# Minibinder design against the Fungal N-terminal domain-containing protein of Roridomyces roridus

Target sequence: MDTVLPLASAAFIPFIPNDVLRNTALAIAVLTLVGHLLHRTSPKRQIDALDKVVQNVEEIFDMATKECSTDPRFIHTTGLKLAEIKYAVSSLRTKTIDGENISWKEYYQYRRGLARLVKQCRGELQDLQSSMLITLECARRDKYKEDINSRKATLNRMFVDEAGMRMRFIMARDEVEQV

Starting binder sequence: SDDEDAFRKNEEVNLQFMAADILEDIMNLADAIAAGSSKEEIDRRARGLLRKIREYLTRKAAAQ

Co-folded model of the target and the binder:
């Protein structure tokens, strides 16, 4: 596997004075790059990468369910979208084909169609993740506001209790002085 | 550490999607050339593609 040679070829290509040799070196560098990209983006690898994004989004969804449990419409709407995406990813995996049973032209069309669908699913997952993170931050902000209000209420009760104790002392003193 | 392992796994996923995007752009450039697109359009696509390839190779090297 000569995966490192494209960098070496690219470094020397501008300095090759022979047109035939330079163009041959350029063609080899381009073919090596395309080969590397085709290998790295096999249908299985693309779907596996998409599954890892799904797992990350699921972790965020689990956190959102715990922190935003009082908003059932959001939880069920988001859960539905996530389930639909997971179904779509599973469907992509079951439709995976190899090149042995079809022409290279058909495999090319399959690869382009798969890439489009993977990109679409990834975009939907990113949108869903952004929506959940915003909702999570709003829920956390609301908790901070409740904590602020709770502490203000506690301090106010302490002030009222102190004033009430002063009032009872004054009234008790006044009762003793009266007949 | 666990944070470095999570970063490395996320970066590998990002690199795979970048590779897929670059391959698609190569195919779209080839289609534009075959369709007889203007020199300006082909040049625009080629410059964009080269920027993506540079970024991909830089991030791939940094992920070592």

All structures and binding effects here were computed, not measured, and may be mistaken.

## The first helix along target Arg40, Lys52 and Arg122

The first candidate combined the binder mutations Gln16Asn and Met27Phe. Gln16 lay against the target's Arg40, Arg45 and Ala49, and Met27 against its Tyr108 and Arg112. The pair scored about level with the starting design, which remained the incumbent. The shorter Asn16 still met target Ala49 and hydrogen-bonded to the Arg40 backbone, while Phe27 kept methionine's partners, so the new contacts were perhaps worth about as much as the old.

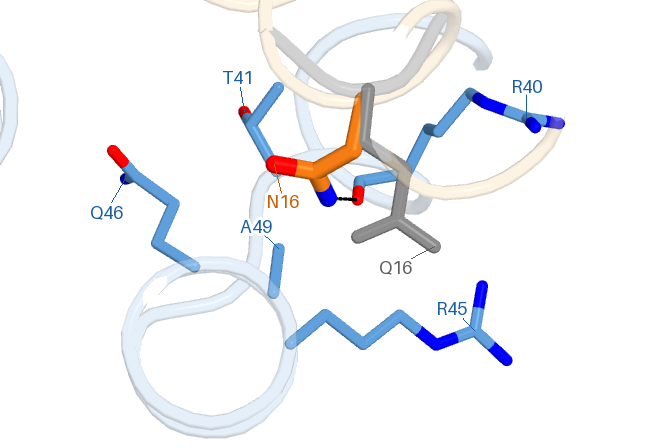
Gln16Asn, with the old side chain in gray, the new one in orange, and target Arg40, Thr41, Arg45, Gln46 and Ala49 in blue. Dashes in these pictures mark polar contacts in a single prediction; the text counts only contacts that most of the models share.

Glu12Arg and Leu15Asn came next. The binder's Glu12 formed a salt bridge with target Arg40, which Leu15 only grazed. The predicted effect was negative. Neither new residue held a steady contact, and salt bridges gained farther along the helix did not compensate. Replacing an acid with a positive charge beside an arginine was a plausible cause, though Leu15Asn may have contributed.

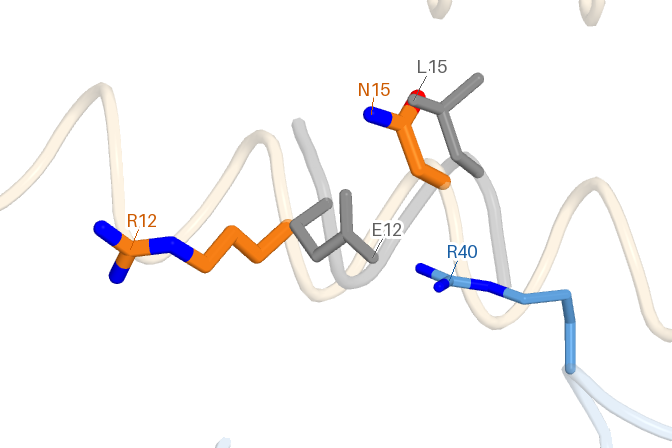
Glu12Arg and Leu15Asn beside target Arg40.

Lys9Glu reversed the charge of a binder residue that had no stable contact with the target. The predicted effect was neutral, and the mutation was not kept. Glu9 did form a salt bridge with target Lys52, but such pairs often add little when water competes for both charges.

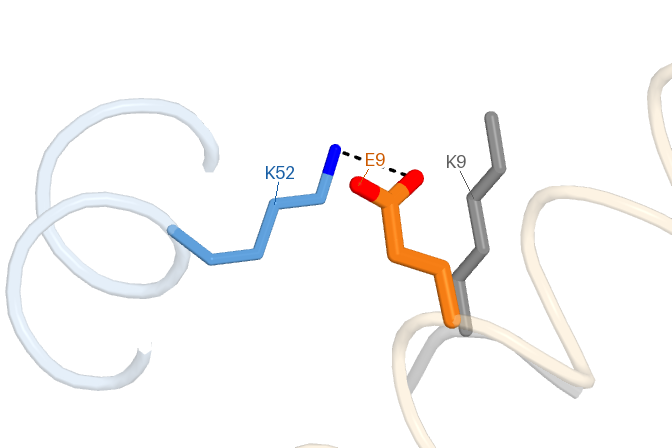
Lys9Glu with target Lys52.

Phe17Leu was paired with Asp21His. The binder's Phe17 rested against target Ala49, Val53 and Arg122, while Asp21 just brushed target Lys119. This candidate scored far below the incumbent. It could not be placed reliably on the target, leaving no new contacts to interpret. Losing the aromatic ring, losing an acid near basic residues, or both could have been responsible.

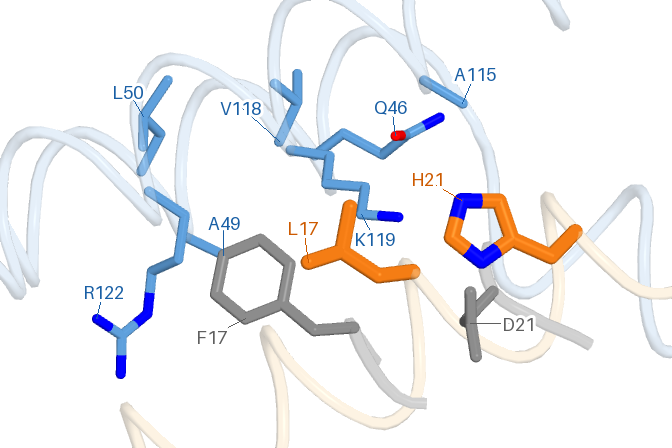
Phe17Leu and Asp21His, with target residues including Ala49, Leu50, Lys119 and Arg122.

Another candidate carried Gln16Arg and Ala20Gly, replacing the glutamine that touched target Arg40, Arg45 and Ala49 and an alanine in marginal contact with target Thr41 and Gln46. The modelled interface deteriorated sharply. Arg16 still met target Arg45 and Ala49, but brought its positive charge close to that of Arg45. Repulsion was a likely cost, and glycine may also have destabilized the helix.

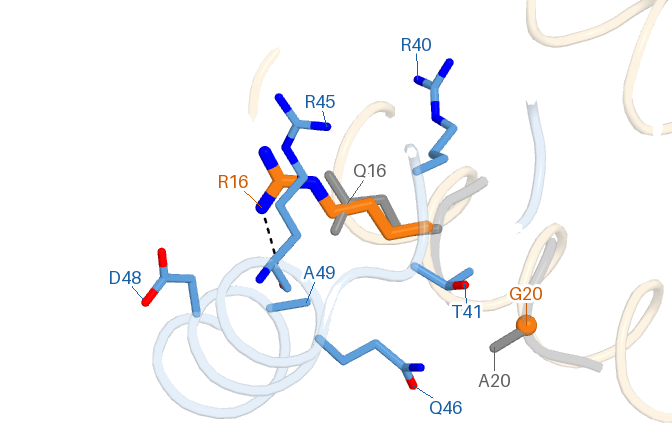
Gln16Arg and Ala20Gly, with target residues including Thr41, Arg45, Gln46 and Ala49.

## The first helix at target Arg112 and Ala49

Glu24Asp shortened a binder acid that lightly touched target Lys119, and the accompanying Ala35Ser altered a residue with no lasting target contact. The candidate scored much like the incumbent and was set aside. Asp24 formed a salt bridge with target Arg112, while Ser35 remained unengaged. That arginine already paired with the binder's Asp31, so another acid may have had little to add.

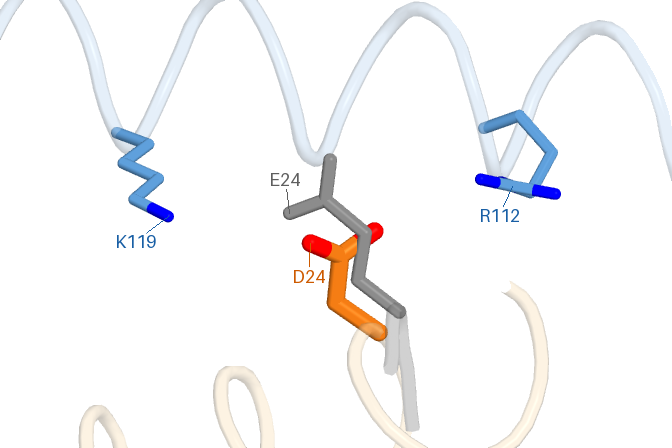
Glu24Asp with target Arg112 and Lys119.

Gln16Thr, made alone, again replaced the glutamine lying against target Arg40, Arg45 and Ala49. The predicted effect was positive, and this candidate became the incumbent. Thr16 hydrogen-bonded to target Arg40 and sat against Gln46 and Ala49. Nearby, binder Val13 gained contact with target Ala49, Phe17 reached target Leu50, and Asp21 formed a salt bridge with target Arg122. The compact, branched threonine may have let the helix settle more snugly. Shortening alone seemed insufficient, since asparagine had brought no gain when tried with Met27Phe.

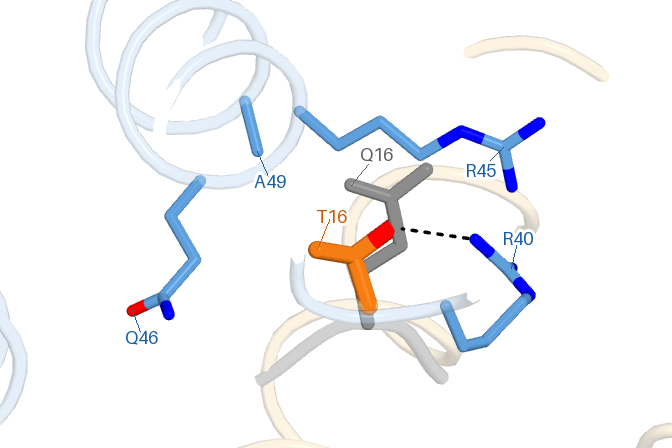
Gln16Thr among target Arg40, Arg45, Gln46 and Ala49.

On the Thr16 incumbent, Asp31Glu lengthened the acid paired with target Arg112. The modelled interface neither improved nor deteriorated appreciably, so Asp31 stayed. Glu31 preserved the salt bridge and added a hydrogen bond to target Tyr108, suggesting that either acid could supply what mattered here.

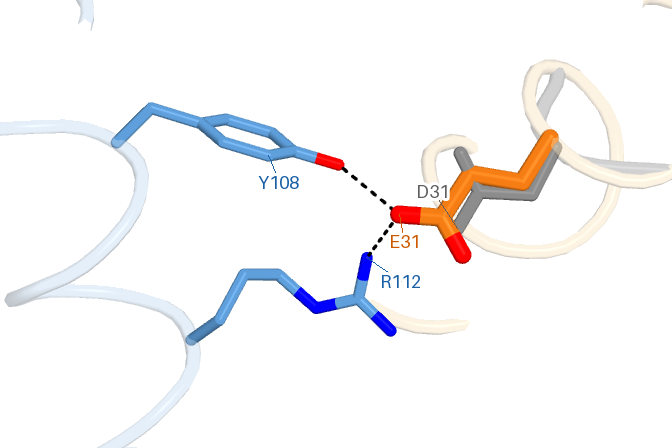
Asp31Glu with target Tyr108 and Arg112.

## The middle of the first helix

Phe17Val removed the binder ring that now contacted target Ala49, Leu50, Val53 and Arg122. The candidate scored below the incumbent. Val17 reached only target Arg122, and the binder also lost Asp21's salt bridge to that residue and Ala20's contact with target Thr41. This single mutation showed that position 17 mattered by itself, probably because valine was too small to cover the nonpolar patch beneath the ring.

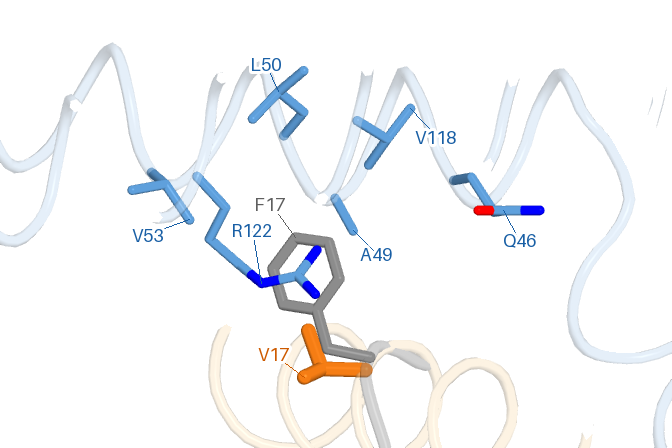
Phe17Val, with target residues including Ala49, Leu50, Val53 and Arg122.

Asp21Tyr and Ile22Phe placed aromatic rings where the binder had a salt bridge to target Arg122 and a nonpolar contact with target Leu37, respectively. The predicted effect was strongly negative. Tyr21 lay against target Lys119 and hydrogen-bonded to Arg122, while Phe22 still touched target Leu37. Contacts came and went elsewhere, and the losses included a salt bridge from binder Glu24 to target Lys119. Poorer charge pairing and added bulk may both have hurt, but the mutations' effects could not be separated.

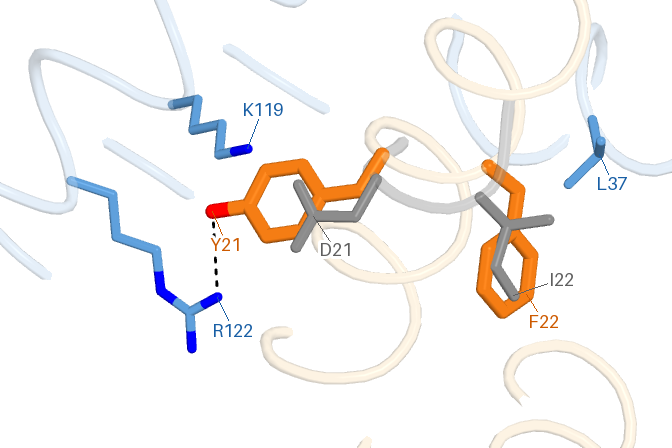
Asp21Tyr and Ile22Phe with target Leu37, Lys119 and Arg122.

Val13Met put a longer side chain at a binder position touching target Ala49 and Lys52. It scored on a par with the incumbent and was not carried forward. Met13 kept those neighbours and extended to target Val53, but binder Phe17 lost touch with target Leu50. The gains and losses may have cancelled.

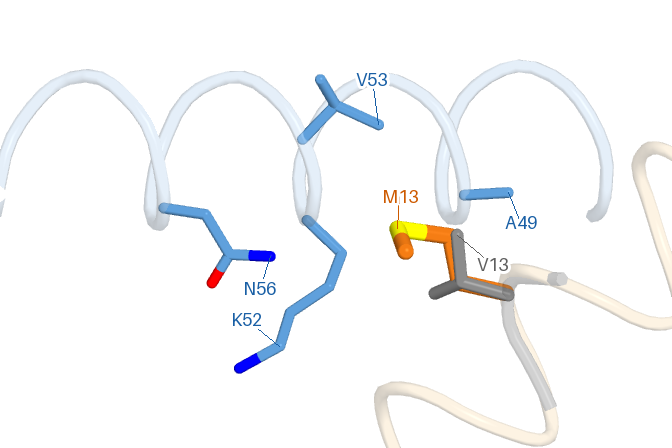
Val13Met with target Ala49, Lys52, Val53 and Asn56.

Leu23Lys replaced a binder leucine nestled against target Leu37 and Leu38. The modelled interface deteriorated greatly. Lys23 left those leucines for a hydrogen bond with target Thr41, and its charge lay near target Arg111. Binder Thr16 also lost its hydrogen bond to target Arg40. The likely explanation was lost hydrophobic packing compounded by repulsion between positive charges.

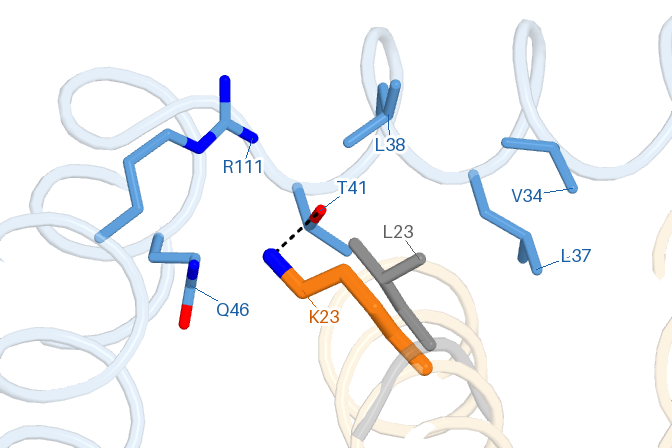
Leu23Lys, with target residues including Leu37, Leu38, Thr41 and Arg111.

## The second helix at target Leu7 and His36

Leu57Phe and Lys60Leu changed the binder's second helix, where Leu57 touched target Leu7 and Lys60 leaned on target His36. The modelled interface improved, and both mutations joined Thr16 in a new incumbent. Phe57 spread across target Thr3, Leu7, Leu33 and His36, whereas Leu60 hardly reached His36. The ring's broader coverage was a plausible source of the gain, although neither mutation was tested alone. Binder Thr16 lost its hydrogen bond to target Arg40 here too, so that bond appeared dispensable.

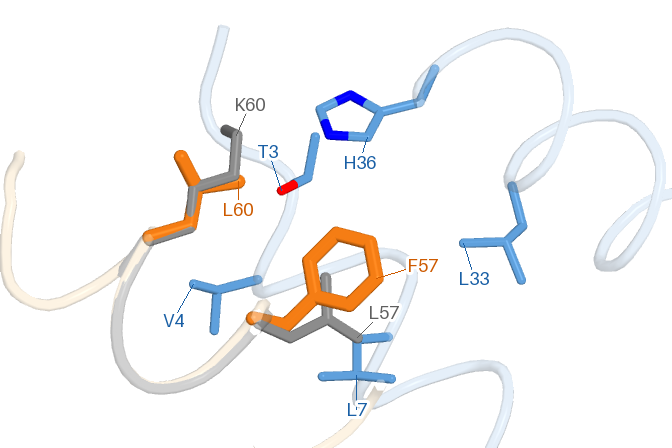
Leu57Phe and Lys60Leu with target Thr3, Val4, Leu7, Leu33 and His36.

## The first helix at target Lys52, Thr41 and Arg112

Lys9Glu was tried on this incumbent, in which Lys9 still lacked a steady partner. The predicted effect was negligible, and lysine was retained. Glu9 again paired with target Lys52, supporting the inference that this peripheral salt bridge was worth little.

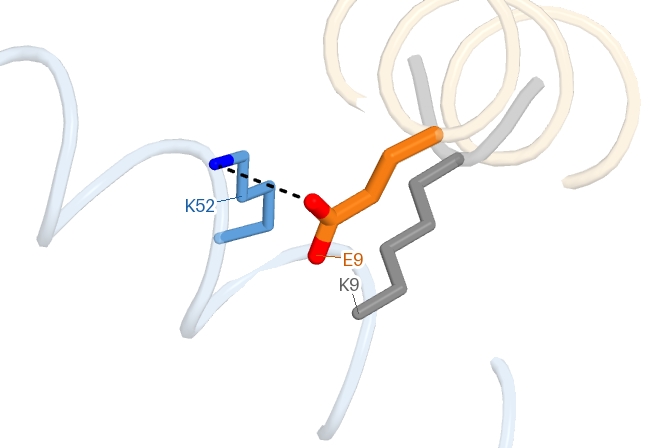
Lys9Glu next to target Lys52.

Glu12Gln came with Ala20Val. The binder's Glu12 held its salt bridge to target Arg40, and Ala20 sat against target Thr41. Together the mutations scored below the incumbent. Gln12 hydrogen-bonded to target Arg40, and Val20 touched target Thr41, Gln46 and Ala115. However, the binder lost the contacts of Thr16, Asp21 and Leu23 with target Gln46, Arg122 and Leu38, respectively. Valine may have wedged the helix away, and neutral hydrogen bonds may have been a poor substitute for the charge pair.

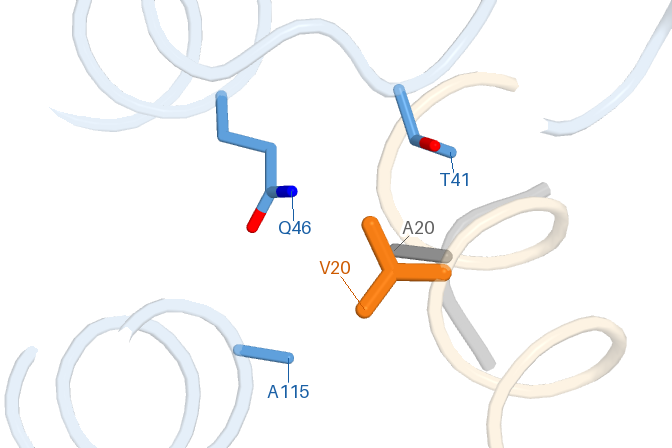
Ala20Val with target Thr41, Gln46 and Ala115.

Asp31Glu was also repeated, with Asp31 still bridging to target Arg112. The candidate scored about the same as the incumbent, which stayed in place. Glu31 made the same salt bridge, so the extra length apparently offered no advantage.

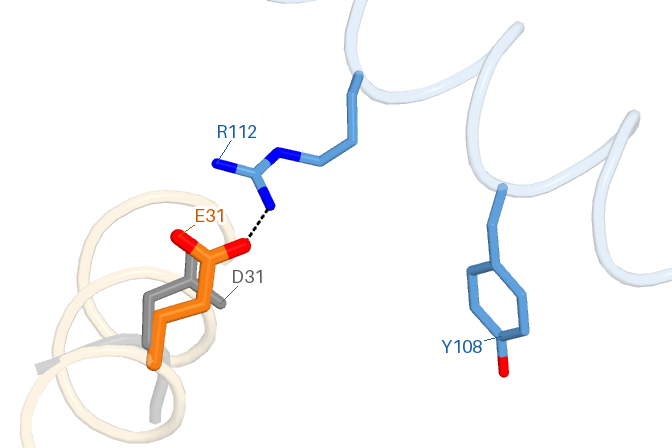
Asp31Glu beside target Tyr108 and Arg112.

## The whole interface

The best design overall carried Gln16Thr, Leu57Phe and Lys60Leu. It scored above the starting design, and its interface was predicted with confidence.

Final binder sequence: SDDEDAFRKNEEVNLTFMAADILEDIMNLADAIAAGSSKEEIDRRARGLLRKIREYFTRLAAAQ

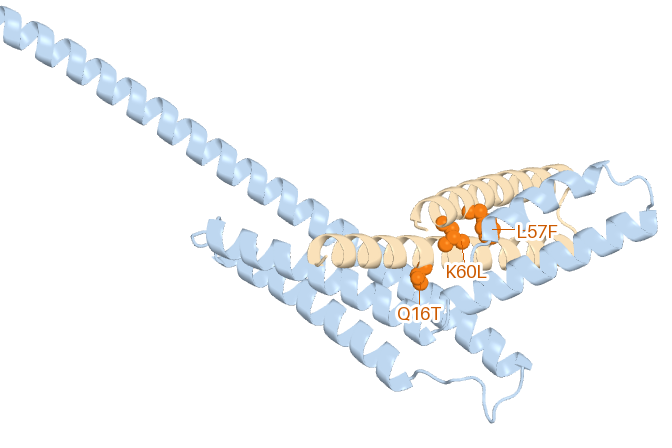
The final complex, with the target in pale blue, the binder in pale orange, and the side chains changed by Gln16Thr, Leu57Phe and Lys60Leu as orange spheres.

The predictions favored a binder that covered the target's nonpolar patches with both helices. On the first, that meant a large aromatic at position 17 against target Ala49, Leu50, Val53, Val118 and Arg122, with Ile22 against target Leu37 and Leu23 against target Leu37 and Leu38. On the second, Ile53, Tyr56 and Phe57 covered the area around target Leu33 and His36, with Phe57 favored in the company of Leu60. Compact residues suited the stretch facing target Thr41 to Ala49: threonine at binder position 16, and alanine at 20, where glycine and valine each appeared only in lower-scoring pairs.

Around this core, the predictions favored keeping the binder's acids opposite the target's basic residues: Glu12 with Arg40, Asp21 with Arg122, Glu24 with Lys119, and either acid at 31 with Arg112. They disfavored shrinking Phe17, along with candidates that put positive charge at binder positions 12, 16 or 23 or gave up the acid at 12 or 21. Extra contacts from positions 9, 13 and 31 did not by themselves improve predicted binding.